Side-chain replacements in a nanobody against a Roadblock/LAMTOR2 domain protein

A loop tyrosine, flanked by helical residues and a phenylalanine at the chain's end, marked the binding site on the target, a Roadblock/LAMTOR2 domain-containing protein from Chloroherpeton thalassium. All structures were computed, and every statement about binding came from a predicted interface score, with nothing measured.

Target sequence: MLKNFSEAIALLDAHPSVTGVLLLDTEGLILGSSLSNQERSELLAPTYLSLMIDIYKHMNALDEIANQVCLVQSKQLVLIQPIYDIILVVYTEKKELDELQSKIKAAVSILKAIAQPEF

Starting nanobody: EVQLVESGGGLVQAGGSLRLSCAASGRTFSTLTMGWFRQAPGKERTFVARIDPGDGSTYYADSVKGRFTISRDNAKNTVYLQMNSLKPEDTAIYYCAARPGENSIGSEIYWGQGTQVTVSS

Here is the predicted structure of the unmutated complex.
């Protein structure tokens, strides 16, 4: 795992509301994870990728920019944000979201430094 | 749709400088990732520089770091490439590129028609 991936994961995982962090590439491979259940993460990764591709394709066709997708579940939120060729997935409780978004912005900066330039 | 028009290419002696410009229209410019790519004769197109829409962070290919500077002027819907200390190896067609937002999914890259840069020794 590259140093920037582990730094971004550690930054977010230190936040008290965050229960997990997952980094994917555009092929659905796990670049890094704070989740203990690897089989579950590997099962979910292709689903997140497929959803993000469809959402962003349709939003771009409408000339709209979506920066982040939020899945609202009964006991948690799943925040999904692509950063060029990296896909950040954050599992979090439904509290302290403004401060968490500031931490996500910092993690995005860490990840952008190593994102591929193939835009 | 995004339309991109490059200008500023030409013939220059090694060690010289050129400034490329790319005017964009068709979408909100401030939300576009802008970049420059180049294609030398008989070679594949390669990345040169990128500038992000939000914080304006810049990224460069190793071969041009310290010599080239990408910048943008959102008021003029224009991205620039300042090329200093030019070498014959920099000879290529330079393409302006744009993509909505800061992601590599769900969108197509828009390309300009290109401008020729020739660096003579």
């Amino acid at each position: 795992m590259l140093k920037n991936f582990s730094e971004a994961i550690a930054l977010l995982d230190a936040h008290p509301s965050v229960t997990g962090v997952l980094l994917l590439d555009t092929e659905g491979l796990i670049l890094g994870s704070s989740l203990s259940n690897q089989e579950r993460s590997e099962l979910l990764a292709p689903t997140y990728l497929s959803l993000m591709i469809d959402i962003y394709k349709h939003m771009n066709a409408l000339d709209e920019i979506a920066n982040q997708v939020c899945l609202v579940q009964s006991k948690q939120l799943v925040l999904i944000q692509p950063i060029y060729d990296i896909i950040l997935v954050v599992y979090t409780e439904k509290k302290e979201l403004d401060e968490l978004q500031s931490k996500i912005k910092a993690a995005v900066s860490i990840l952008k430094a190593i994102a591929q330039p193939e835009f | 749709e995004v339309q991109l028009v490059e200008s500023g290419g030409g013939l220059v002696q090694a060690g010289g400088s050129l400034r490329l410009s790319c005017a964009a229209s068709g979408r909100t410019f401030s939300t576009l990732t802008m970049g420059w790519f180049r294609q030398a004769p008989g070679k594949e197109r390669t990345f040169v520089a990128r500038i992000d829409p939000g914080d304006g962070s810049t990224y460069y290919a190793d071969s041009v770091k310290g010599r080239f500077t990408i910048s943008r002027d959102n008021a003029k819907n224009t991205v620039y490439l300042q090329m200093n200390s030019l070498k014959p190896e920099d000879t290529a067609i330079y393409y302006c590129a744009a993509r909505p937002g800061e992601n590599s999914i769900g969108s197509e890259i828009y390309w300009g028609q290109g401008t020729q840069v020739t660096v003579s020794s």

Numbering was sequential along each chain, without an antibody scheme. Replaced residues belonged to the binder and their contact partners to the target. Each mutant was made from and compared with the working design, the best so far.

The first mutant combined T31V in CDR1 with R50I in CDR2. T31 had touched target I65, and R50 had lain against Y84 and F119. The mutant was inferior by the score. V31 still met I65, but I50 exchanged Y84 for P117, and binder T33 and E102 lost hydrogen bonds to Y84. A looser hold on that tyrosine was a plausible cause.

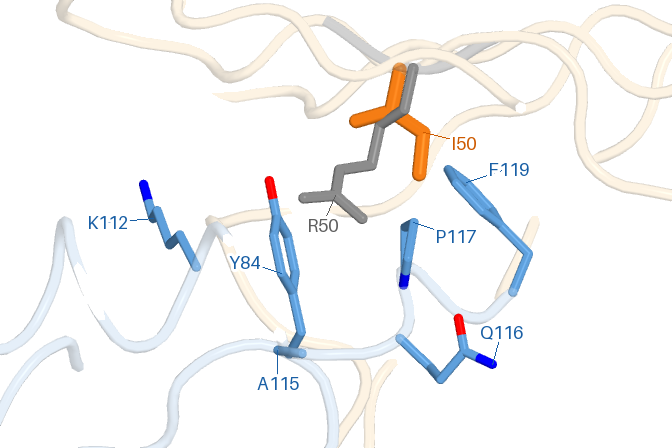
R50I near target Y84, P117 and F119, with the old side chain gray, the new one orange and target residues blue. Here and below, any dashes link polar atoms that lie close in one sampled model; some don't hold up in repeat predictions, and the text doesn't count them.

G101L and N103E altered CDR3, where G101 had grazed target I65 and Y84, and N103 had rested on Y56 and P82. Predicted binding was far weaker. No reliable pose emerged, so the contacts offered no explanation.

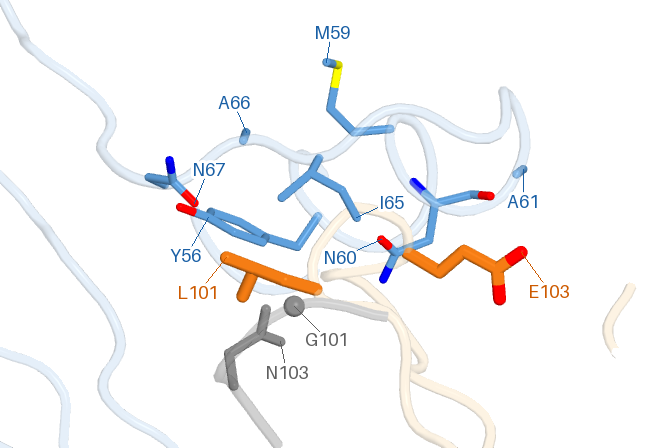
N103E and G101L, laid onto the earlier pose near target Y56, N60 and I65.

P100W replaced a CDR3 proline that had only brushed target N60 and I65. This mutant was predicted to bind more tightly and became the working design. The tryptophan spread across Y56, M59, N60, E64 and I65 and hydrogen-bonded to the E64 backbone. Its broad ring probably covered surface that proline could not reach.

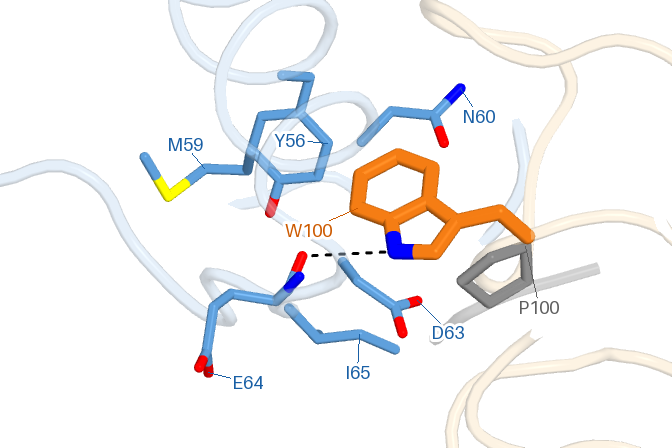
P100W with target Y56, M59, N60, E64 and I65.

T31N was paired with N103F. In the working design, T31 touched target I65, while N103 lay against Y84 and bonded to its backbone. The pair proved superior by the score and was carried forward. N31 kept the I65 contact, and F103 settled among M52, I53, Y56, P82 and I87. An aromatic ring in this hydrophobic patch was the likelier source of the gain, although neither replacement was tested alone.

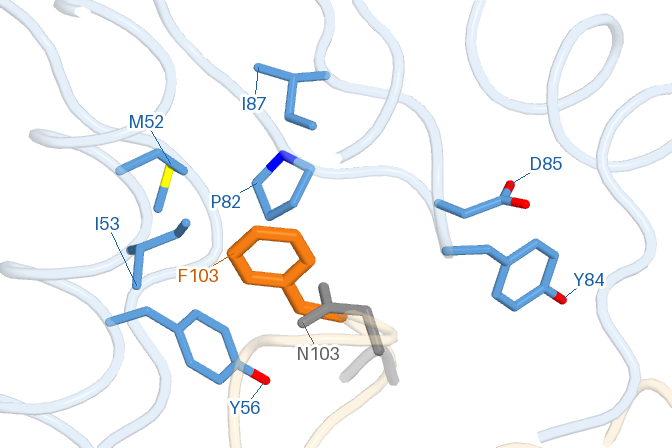
N103F among target M52, I53, Y56, P82 and I87.

T33V, Y59G and G101N were introduced together. T33 had contacted target F119, Y59 had covered Q116, P117 and E118, and G101 had skimmed Y56 and I65. The mutant was predicted to bind much more weakly. V33 retained F119 and N101 reached Y56, but G59 scarcely met Q116. Removing the ring from the target's tail may have contributed.

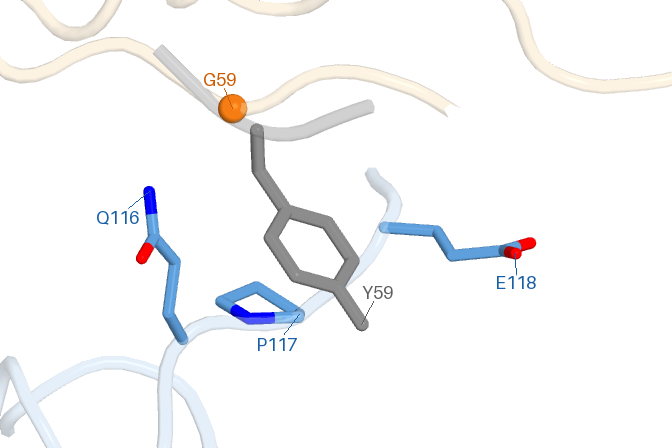
Y59G beside target Q116, P117 and E118.

E102N, S104Y and S107P all fell in CDR3. E102 had touched target Y84 and formed a salt bridge with K112, S104 had bonded to the backbone of Y84 and D85, and S107 had grazed N60. The score was essentially unchanged, and the mutant was set aside. N102 and Y104 both paired with the Y84 backbone, Y104 reached P117 and F119, and P107 made no lasting contact. Binder D52 and D55 took up K112, perhaps compensating for the glutamate.

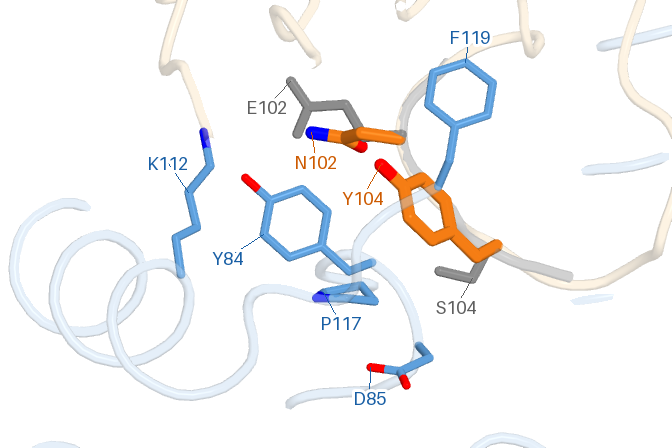
S104Y and E102N with target Y84, D85, K112, P117 and F119.

G54D changed a CDR2 glycine that had no persistent target contact. Predicted binding stayed about level, and the replacement was not kept. The aspartate likewise found no partner.

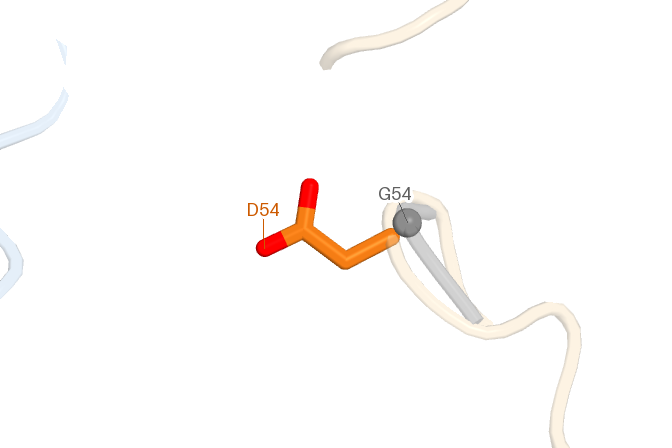
G54D, with no target residue close enough to be drawn.

G54D was then combined with E102N and G106L. G54 had been free of the target, E102 had engaged Y84 and K112, and G106 had lightly touched Y56, K57 and N60. Tighter binding was predicted, and all three replacements entered the working design. L106 lay against those three helix residues, N102 paired with the Y84 backbone, and binder D52, D54 and D55 formed salt bridges with K112. Added helix coverage and the regrouping of acids around the lysine could each have helped.

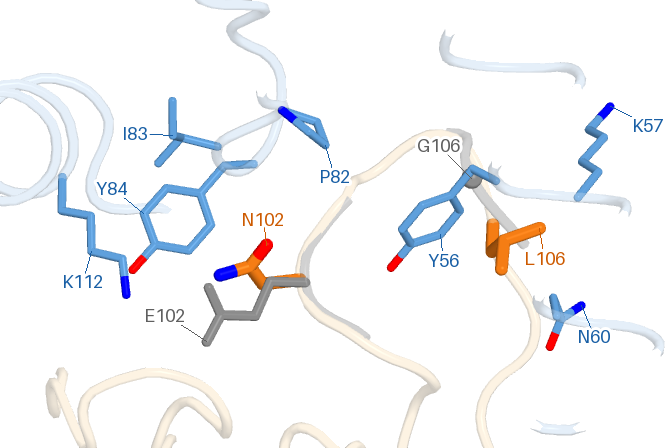
E102N and G106L with target Y56, K57, N60, Y84 and K112.

Another mutant carried D54G, N102K and F103N. D54 had paired with target K112, N102 had bonded to the Y84 backbone, and F103 had filled the hydrophobic patch. It was far inferior by the score. G54 lost the salt bridge, K102 brought positive charge close to K112, and N103 hydrogen-bonded to Y56 but gave up M52, I53 and I87. Repulsion and lost nonpolar contact probably acted together.

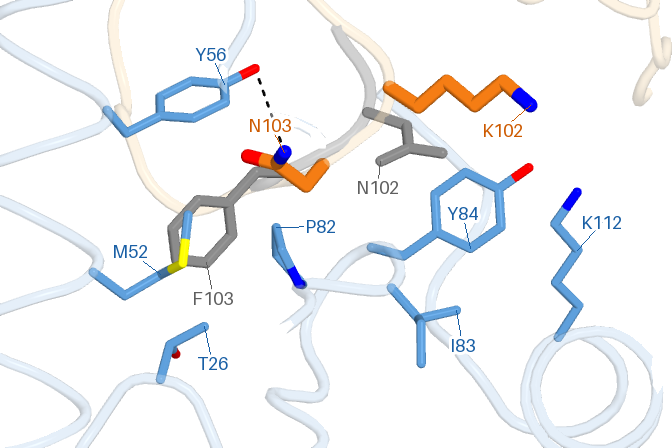
F103N and N102K with target M52, Y56, P82, Y84 and K112.

Y59I accompanied A98P and G101P. Y59 had covered target Q116 through E118, whereas A98 had barely reached F119 and G101 had grazed Y56 and I65. Much weaker binding was predicted. There was no dependable pose to interpret, though the prolines may have distorted CDR3.

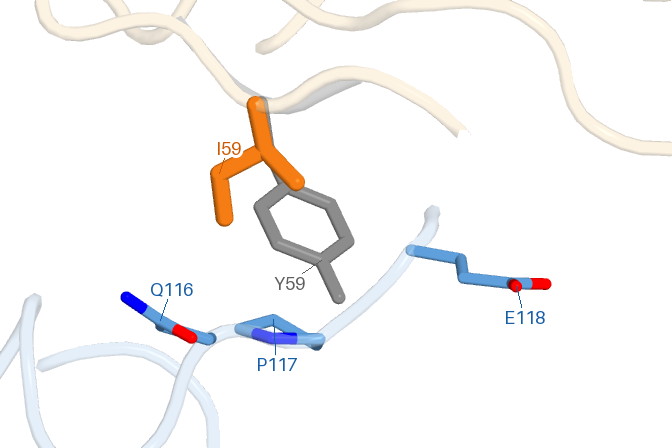
Y59I, laid onto the earlier pose beside target Q116, P117 and E118.

Y59F removed only the hydroxyl from the ring lying on target Q116, P117 and E118. By the score the mutant was comparable, and tyrosine was retained. F59 kept the same contacts, suggesting that the hydroxyl added little.

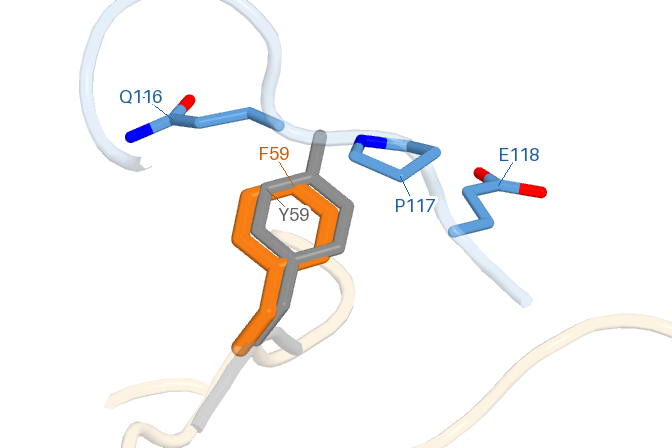
Y59F against target Q116, P117 and E118.

A97Y enlarged a residue at the base of CDR3 that had contacted target F119. This single replacement was predicted to weaken binding greatly. The pose shifted, Y97 only brushed P117, and binder T33 also lost F119. The space around the target's phenylalanine apparently could not take another ring.

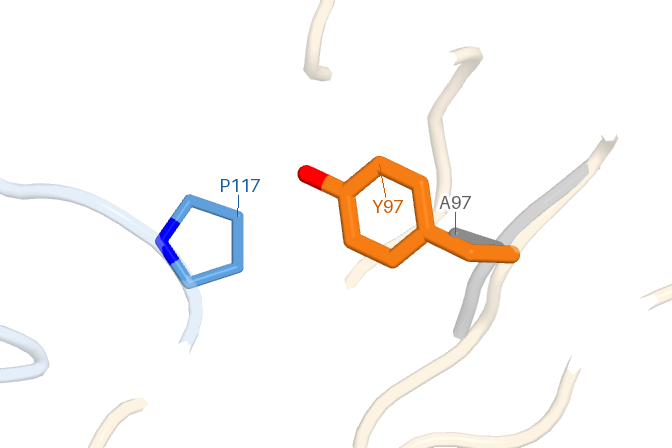
A97Y near target P117, with the old binder laid onto the new pose.

W100Y, N102K and L106G changed CDR3 together. W100 had spanned target N60 and D63 through I65, N102 had paired with Y84, and L106 had covered Y56, K57 and N60. The combination was inferior by the score. Y100 kept much of the tryptophan's footprint and added hydrogen bonds to D63, but K102 approached the like-charged K112 and G106 hardly touched the helix. The latter two changes seemed the likelier liabilities.

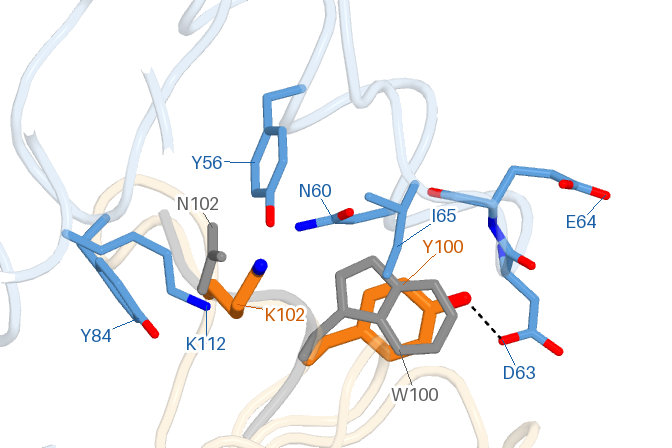
W100Y and N102K with target N60, D63, I65, Y84 and K112.

D55Q and S104D replaced an aspartate paired with target K112 and a serine that had bonded to the Y84 backbone and touched D85. The mutant was predicted to bind more weakly. Q55 made no steady contact, and binder D54 also lost K112. D104 kept the backbone pairing but placed an acid beside D85, so either electrostatic change could have been responsible.

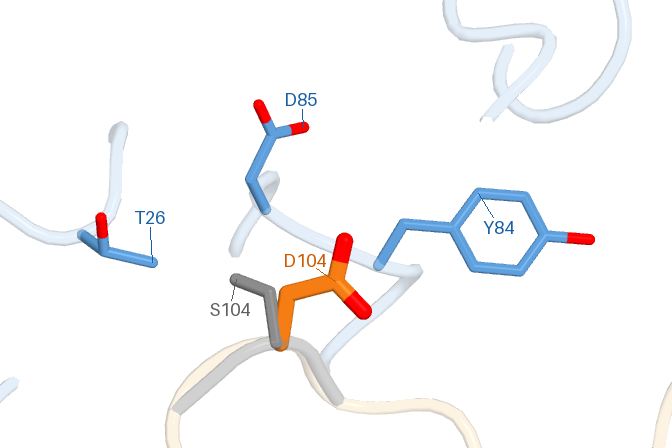
S104D with target T26, Y84 and D85.

T33V was combined with F103E. T33 had touched target F119, and F103 had contacted M52, I53, Y56, P82 and I87. This mutant was greatly inferior by the score. V33 still met F119, whereas E103 kept only Y56 and P82. A carboxylate probably suited the nonpolar patch poorly, although T33V had appeared only in much weaker-scoring mutants and could not be cleared.

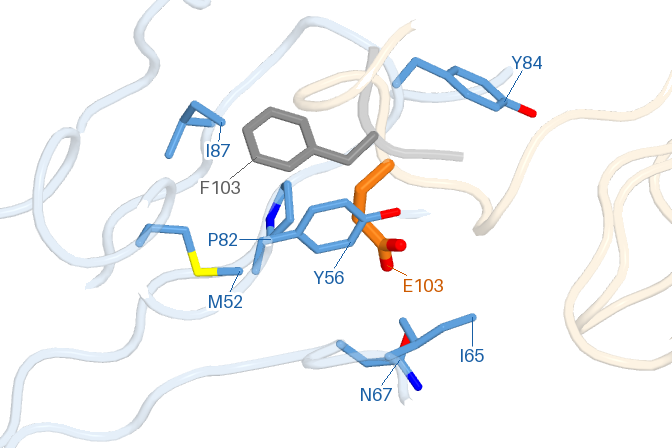
F103E with target M52, Y56, P82 and I87.

R27W and N31P in CDR1 were joined by I109L in CDR3. R27 had hydrogen-bonded to target N60 and formed a salt bridge with D63, while N31 had touched I65 and I109 had touched F119. Predicted binding fell sharply. P31 and L109 kept their partners, but W27 barely reached D63, and binder T28 lost its bond to that aspartate. Loss of this polar network was the most evident cause.

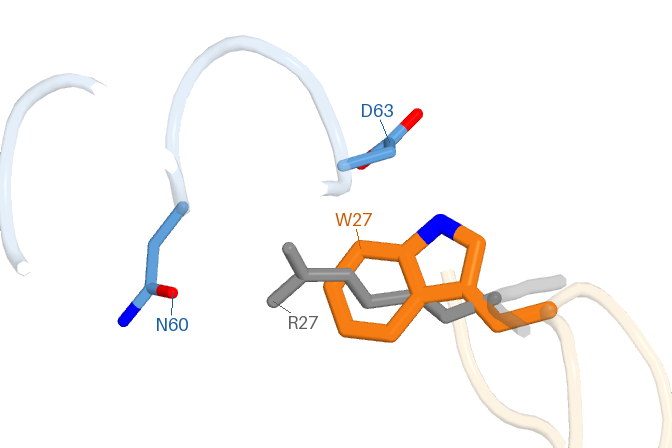
R27W near target N60 and D63.

D54G, W100L and F103N replaced the residues that had engaged target K112, the surface from N60 to I65 and the hydrophobic patch, respectively. The mutant was predicted to bind far more weakly. G54 made no steady contact, L100 retained only N60 and I65, and N103 met only Y56 and Y84. Binder N102 and S104 also lost their Y84 backbone pairing, suggesting that the two rings had helped seat CDR3.

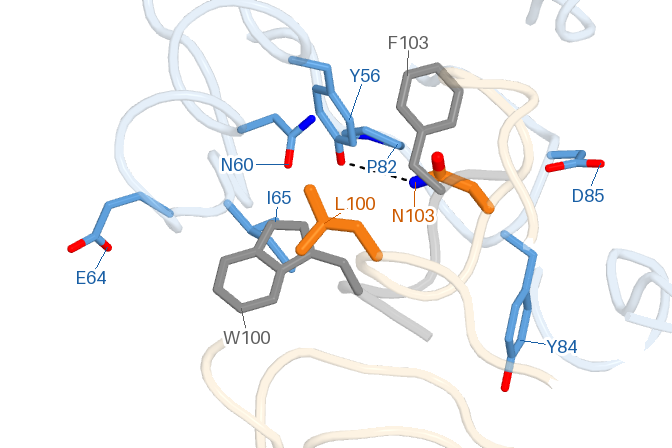
F103N and W100L with target Y56, N60, I65 and Y84.

L106I changed the branching of the side chain resting on target Y56, K57 and N60. The score hardly moved, and leucine was kept. I106 contacted only Y56, and binder W100 lost its bond to E64, so those particular lost contacts appeared dispensable.

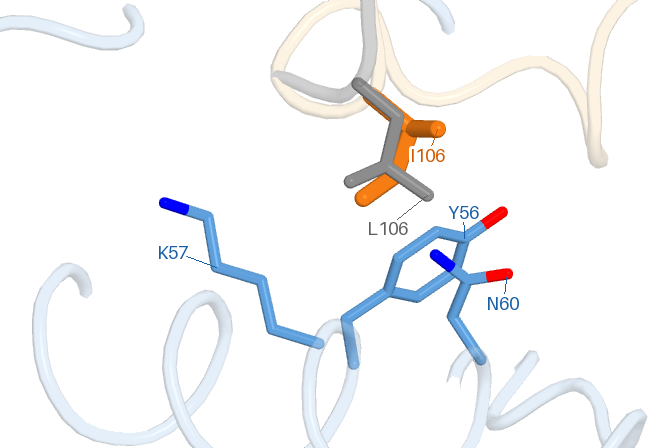
L106I with target Y56, K57 and N60.

The best design overall carried T31N, G54D, P100W, E102N, N103F and G106L. It had a confidently modelled interface and was predicted to bind far more tightly than the starting nanobody.

Final sequence: EVQLVESGGGLVQAGGSLRLSCAASGRTFSNLTMGWFRQAPGKERTFVARIDPDDGSTYYADSVKGRFTISRDNAKNTVYLQMNSLKPEDTAIYYCAARWGNFSILSEIYWGQGTQVTVSS

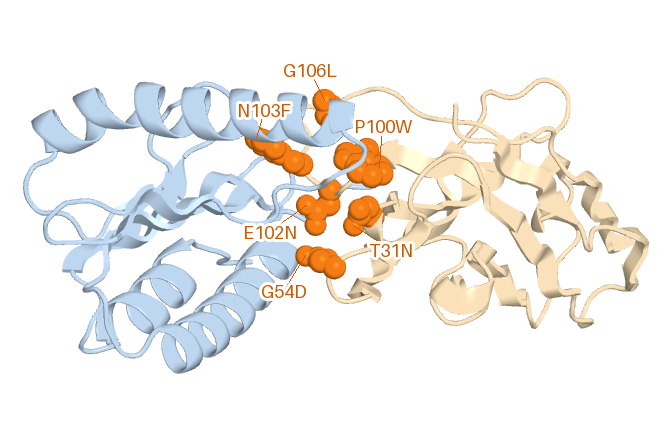
The final complex, with the target pale blue, the binder pale orange and side chains differing from the start as orange spheres.

The predictions favored a binder with large aromatic side chains in CDR3: tryptophan at 100 over target N60 through I65, and phenylalanine at 103 in the patch formed by M52, I53, Y56, P82 and I87. Leucine or isoleucine served at 106, and tyrosine or phenylalanine at 59 along the target's tail. The preferred polar arrangement had binder R27 on target D63, binder R50 on Y84, aspartates at 52, 54 and 55 around K112, and positions 102 and 104 paired with the Y84 backbone. Bulk at 97, beside target F119, was clearly disfavored. On the less direct evidence of combined replacements, so were lysine at 102, a polar or acidic residue at 103, an acid at 104 and prolines at 98 and 101.